Side-chain substitutions in a minibinder for a GatB/YqeY protein

The target was a bacterial GatB/YqeY domain-containing protein.

Target sequence: MIIEEIKKANIQAMKDKDQKARAIYSVIMNKHLMATVDARTNGKEVDDADMVRIIQKTIKELEEERDNYKKVGNLEEVESIEYQKSLLEKYLPKLLSNEEIKAIIMTLDDKTVPSVMRHFKTNYNGKCDMKAVSDVLKTL

Starting binder sequence: SPLPPFPTLRQRQFFAALGNGRRLLERGKASRDPGEKRSLLEDVEEFFELFQESFGGDPQIPDASSRTNEESLAETRRLLAQ

Co-folded model of the target and the binder:
Amino acid sequence: MIIEEIKKANIQAMKDKDQKARAIYSVIMNKHLMATVDARTNGKEVDDADMVRIIQKTIKELEEERDNYKKVGNLEEVESIEYQKSLLEKYLPKLLSNEEIKAIIMTLDDKTVPSVMRHFKTNYNGKCDMKAVSDVLKTL
Amino acid sequence: SPLPPFPTLRQRQFFAALGNGRRLLERGKASRDPGEKRSLLEDVEEFFELFQESFGGDPQIPDASSRTNEESLAETRRLLAQ
Repeated sequence: MIIEEIKKANIQAMKDKDQKARAIYSVIMNKHLMATVDARTNGKEVDDADMVRIIQKTIKELEEERDNYKKVGNLEEVESIEYQKSLLEKYLPKLLSNEEIKAIIMTLDDKTVPSVMRHFKTNYNGKCDMKAVSDVLKTL
Repeated sequence: SPLPPFPTLRQRQFFAALGNGRRLLERGKASRDPGEKRSLLEDVEEFFELFQESFGGDPQIPDASSRTNEESLAETRRLLAQ
């Protein structure tokens, strides 16, 4: 699903001669191809959860490169990297903010750590950072 | 113009992807299972086609490396035609 959307977006980027988009989509497609070969060895498939993980790791690599360009004063490449990040962020689940996490916790009858962590794992799986849930609990 | 003081993501992605594609090509060439061999070579063809289209003519990519990609794609296509 996500991989098919990225393949389509790469075709459109080729038609548009958008080299920055082509470059980052090809990174994702290469990582997906290698993950597919590895998964086939174990009788498995690459799914959207795997693709989210691949994309998140790639965004972290882009942030590292952006920071390197900042250090040398190349603001044009910083802007290019922010563009590439924005293209990938469309495929990520929207994570709950600390304010949203707090609001949800305040609606629960049982605010114990095990109950809250189970609630978020059950009802907001992939939509929240579980460390953030824990940290917000500590502030209450 | 001089190289940046660090390997760029684009250069790292190019060289990693070229190496990965060539490793898959060698695995496809060595496979003794005709079904596996064709499947791997079809994946390798797609990989090199995408890569060539994404990076063809890119000034950050050495000419020799671009030529290696083109030769790898041609070899893959030749093997698939067998």

All structures and outcomes were computed rather than measured, so every effect on binding should be read as a prediction.

The first mutant, Q13V, was predicted to be strongly stabilizing for binding. In the binder's first helix, both glutamine and valine lay against target V27, but valine offered it a compact, wholly nonpolar partner. Binder L9 also reached target V27, binder L50 met target L33, and binder R10 formed a hydrogen bond to the backbone of target A23. The shorter side chain probably let the surrounding surfaces settle together. This mutant became the working design.

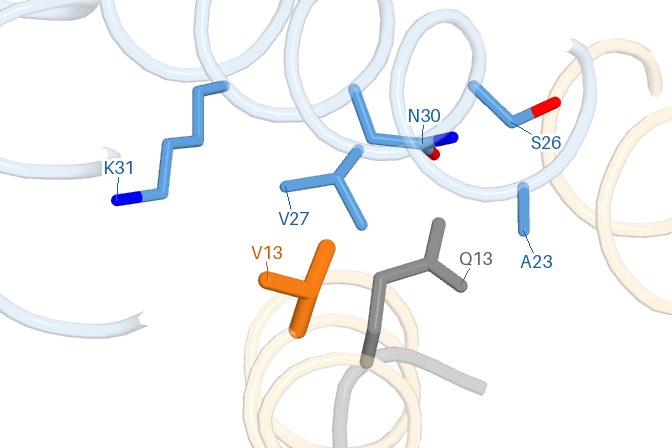
Q13V, with the old side chain in gray, the new one in orange, and target A23, S26, V27, N30 and K31 in blue. These views use one predicted model apiece and draw its polar contacts as dashes; a bond that most other predictions lack is treated as absent in the text.

The V44A mutant engaged the target more strongly in the models than the working design did. Neither residue at this position in the second helix made a lasting target contact, although binder T8 now touched target E65. Removing two methyl groups may have adjusted how the binder's helices fitted together, but the contacts did not establish a cause. V44A was carried forward.

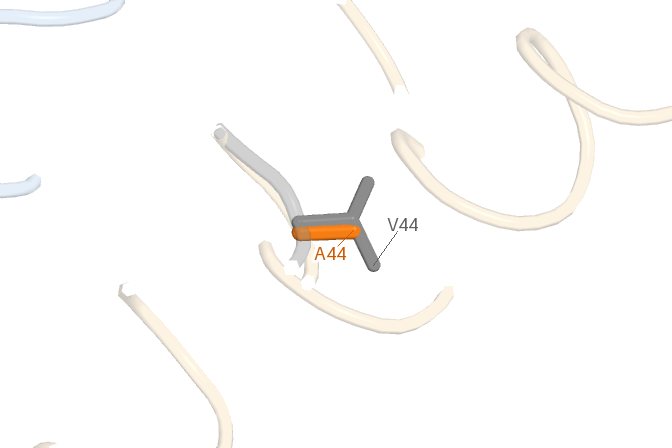
V44A, with no target residue near enough to be drawn.

With L9F, the binder was predicted to be far looser than the working design. Leucine, in the first helix, nestled against target V27, E61 and L62 and made a backbone hydrogen bond to E65. Phenylalanine kept these contacts and spread onto target I24, T58 and E65, while binder R10 lost its hydrogen bond to target A23. The rigid ring was probably too bulky, touching more of the target at the expense of the neighboring fit. Leucine stayed.

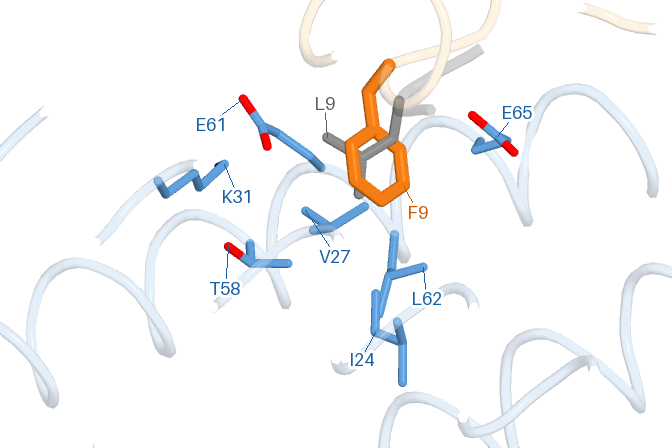
L9F among target I24, V27, T58, E61, L62 and E65.

For L24W, the computed verdict was neutral for binding. Leucine and tryptophan, farther along the first helix, both rested on target V37. The large indole ring found no additional steady partner, which may explain why its extra surface brought nothing. L24 was retained.

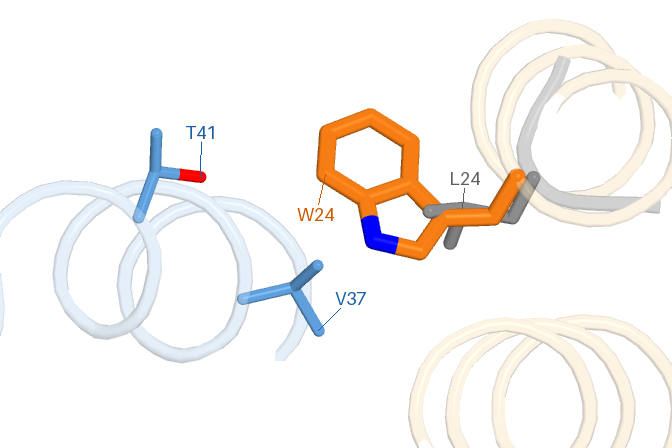
L24W beside target V37 and T41.

The A17V mutant was predicted to hold the target less strongly than the working design did. Alanine in the first helix only grazed target N30 and M34, whereas valine pressed against both. Valine branches close to the backbone and suits a helix less well, so it may have crowded a narrow gap or strained the helix. The substitution was dropped.

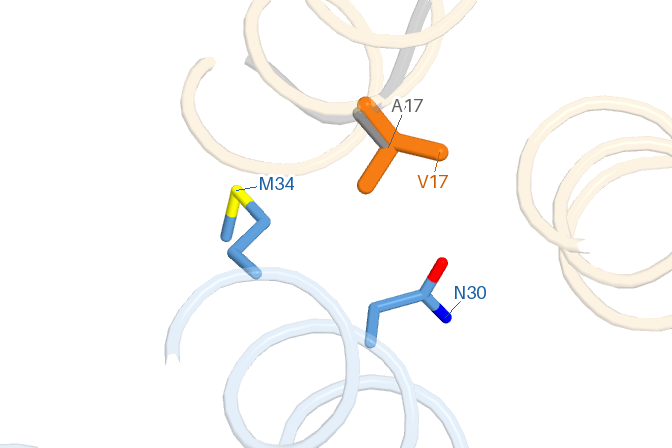
A17V facing target N30 and M34.

E53Q left predicted binding on par with the working design. Glutamate in the second helix made only glancing contact with target N10, M14 and R22, while glutamine formed a backbone hydrogen bond with that arginine. Losing a negative charge near the arginine may have offset the new bond. E53 remained.

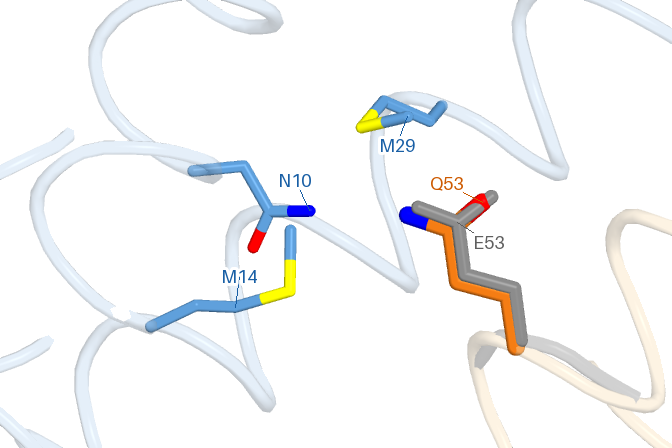
E53Q with target N10, M14 and M29.

F6N was computed to be destabilizing for binding. Phenylalanine, in the loop before the first helix, lay against target N68 and Y69, but the small, polar asparagine found no stable partner. Contacts from binder P4 to target Y69 and from binder T8 to target E65 also disappeared, suggesting that the ring anchored this whole stretch. F6 was kept.

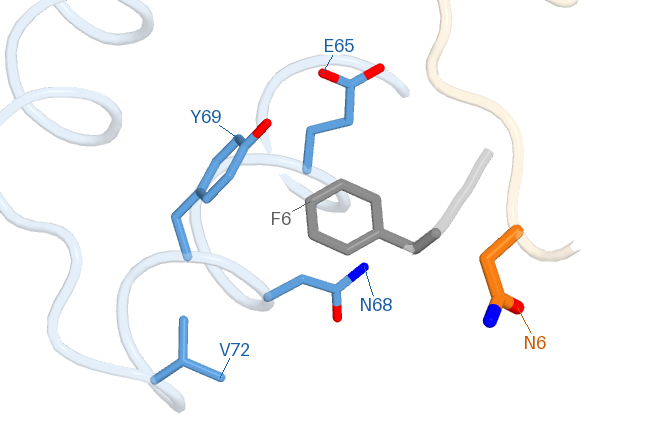
F6N near target E65, N68, Y69 and V72.

In the models, the F55T mutant bound about as strongly as the working design. Phenylalanine in the second helix had touched target N30, and threonine did not. Binder A16 also lost target M34, and binder S54 lost its hydrogen bond to target N30. Meanwhile, target S26 gained a hydrogen bond from binder R10 and a contact with binder F14, so gains and losses may have balanced. The substitution was not adopted.

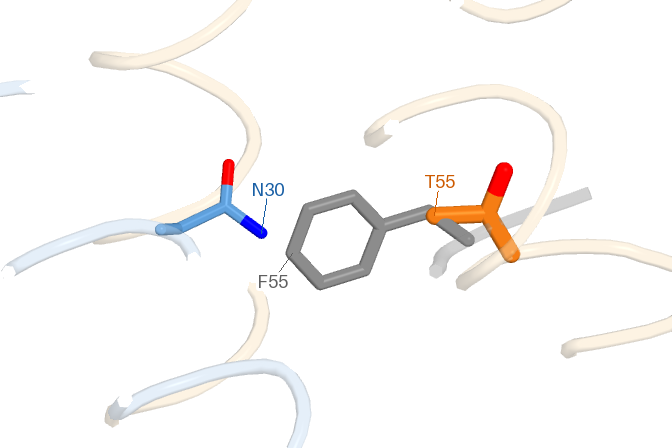
F55T beside target N30.

With F6W, expected affinity was level with that of the working design. Tryptophan preserved the loop's contacts with target N68 and Y69 and added V72, although binder T8 slipped from target E65. Taken with F6N, this suggested that the site favored a broad aromatic face, which either ring could supply. Phenylalanine stayed in place.

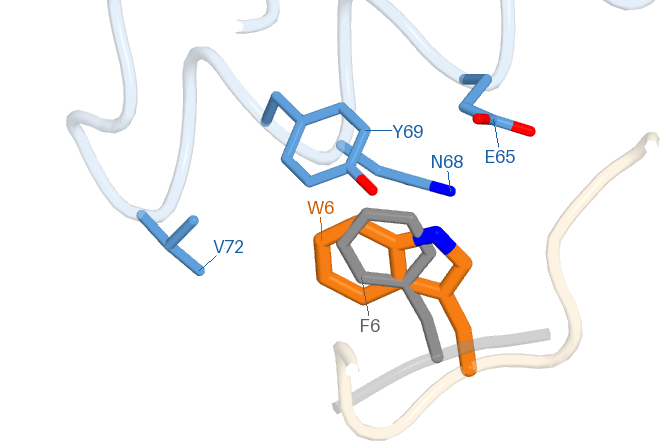
F6W near target E65, N68, Y69 and V72.

The prediction for R10Q was that it destabilized binding. Arginine in the first helix lay against target A23 and donated a hydrogen bond to its backbone. The shorter glutamine merely brushed target A23 and V27, apparently unable to make that bond in this setting. The working design kept R10.

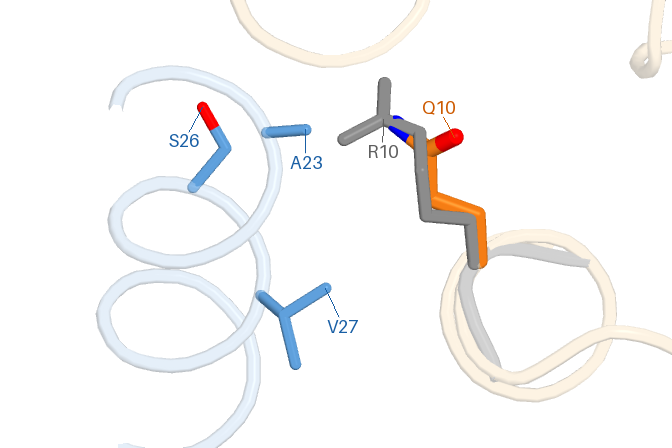
R10Q with target A23, S26 and V27.

The P4V mutant was modeled as engaging the target about as well as the working design did. Proline in the binder's opening loop had leaned on target Y69, whereas valine made no persistent contact. That proline contact therefore seemed to contribute little by itself. P4V was set aside.

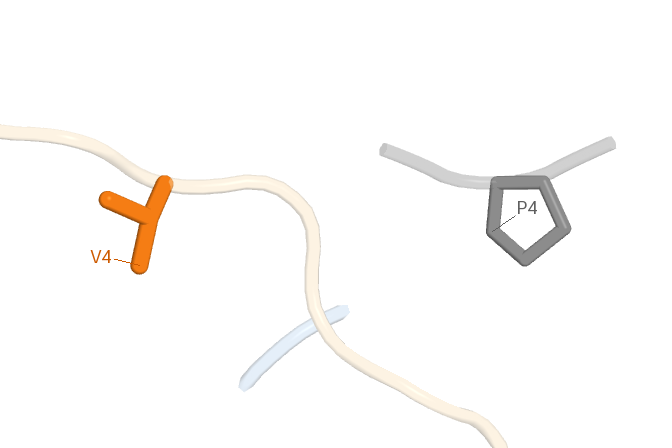
P4V, with the old binder laid onto the new pose and no target residue near enough to be drawn.

V13I gave a binder predicted to be on par with the working design. Isoleucine kept valine's contacts with target V27 and N30 and extended to K31. Both side chains are nonpolar and branch near the backbone, and that shared character probably mattered more than the extra carbon. Valine was retained.

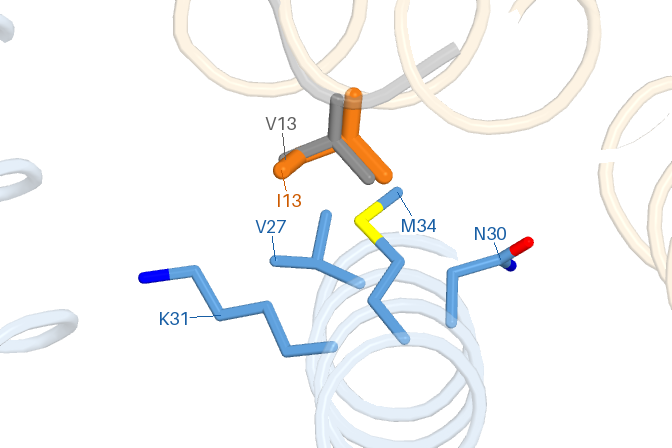
V13I among target V27, N30, K31 and M34.

S66H was computed to be neutral for binding. The position lay in the binder's third helix, where neither serine nor histidine made steady contact with the target, so the imidazole ring presumably had nothing to engage. Serine stayed.

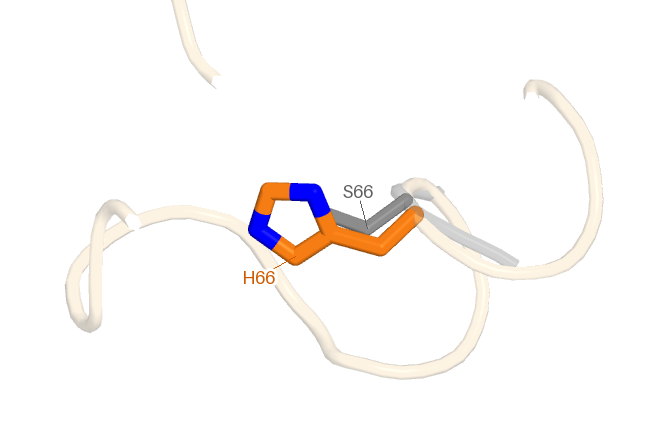
S66H, with no target residue close enough to show.

The E46A mutant matched the working design in predicted binding strength. Glutamate and alanine, in the second helix, both touched target L33. A leucine offers no partner for a carboxylate, so the contact probably relied on the carbon nearest the backbone, which alanine also has. E46 was left unchanged.

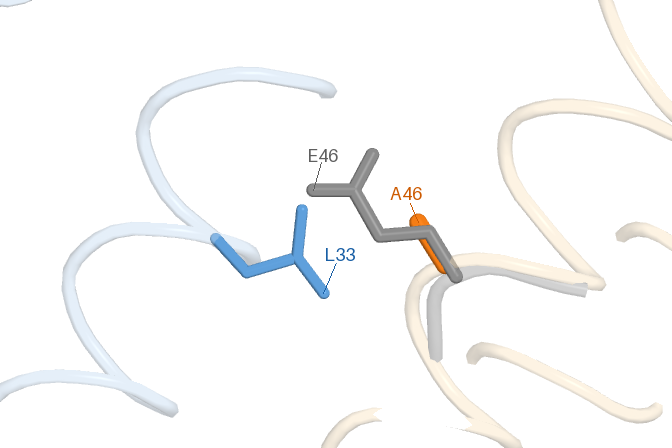
E46A beside target L33.

After R12E, predicted binding was again comparable to that of the working design. Arginine in the first helix had formed a salt bridge with target E61. Glutamate, carrying the same charge as E61, made no lasting contact, while binder F6 gained one with target V72. Either the bridge was worth little, as is common for exposed ion pairs, or the loop compensated. R12 remained.

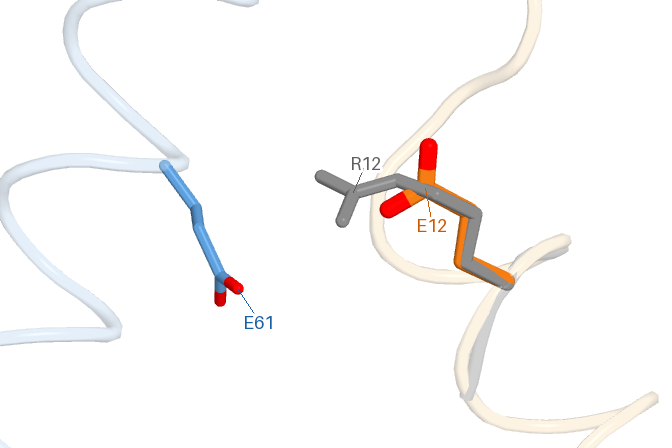
R12E beside target E61.

For F51I, the predicted verdict was stabilizing for binding. Both residues, in the second helix, only skimmed target N30, and binder F55 lost its contact with that asparagine. These contacts did not explain the gain, although the smaller side chain may have eased packing within the binder. F51I joined Q13V and V44A in the working design.

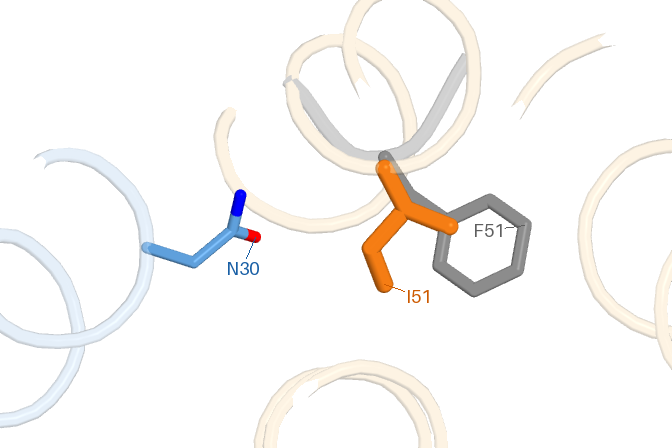
F51I near target N30.

R10Q, made this time alongside I51, gave a mutant predicted to bind about as strongly as the updated working design. Here glutamine preserved both the contact with target A23 and the hydrogen bond to its backbone, and binder E53 gained a backbone hydrogen bond with target R22. The two R10Q mutants together suggested that the bond to target A23 mattered more than the positive charge. Arginine was kept.

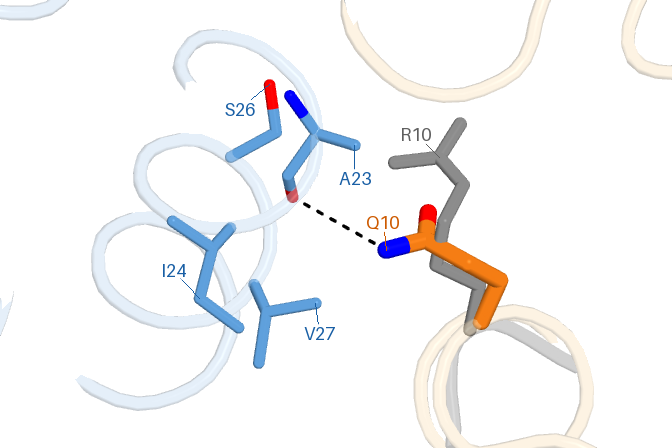
R10Q with target A23, I24, S26 and V27.

The best design overall carried Q13V, V44A and F51I. It was predicted to bind far better than the starting design, and its interface was modeled with confidence.

Final binder sequence: SPLPPFPTLRQRVFFAALGNGRRLLERGKASRDPGEKRSLLEDAEEFFELIQESFGGDPQIPDASSRTNEESLAETRRLLAQ

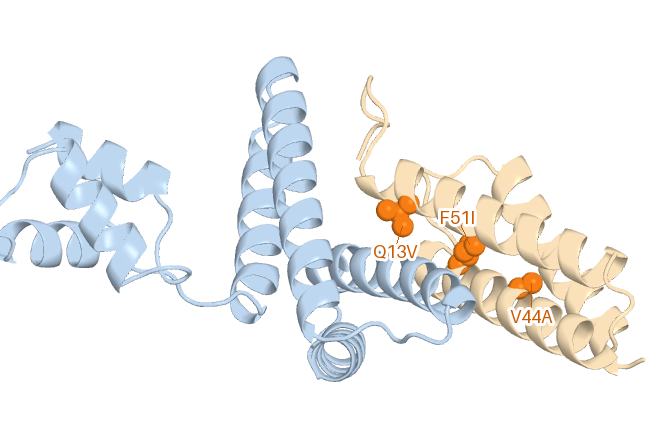
The final complex, with the target in pale blue, the binder in pale orange, and side chains that differ from the start as orange spheres.

Against this target, the predictions favored a closely fitted, largely nonpolar surface built from two binder helices and a loop. The first helix did best with leucine at position 9 against target V27, E61 and L62, valine or isoleucine at 13 against target V27 and N30, and a side chain at 10 that could hydrogen-bond to the backbone of target A23. The loop favored an aromatic ring at position 6 against target N68 and Y69. Smaller nonpolar residues were preferred at binder positions 44 and 51, despite little or no target contact.

Binder A16, N20, L24, F47 and L50 covered the target patch formed by M29, L33, M34 and V37, with polar links from binder D43 to target R40 and from binder S54 to target N30. Of these binder residues only L24 was varied, so the needs of the others remained untested. The predictions argued against a bulky ring at binder position 9, valine in place of alanine at 17, glutamine at 13 and a small polar residue at 6, and they gave no reason to enlarge a side chain merely to touch more of the target.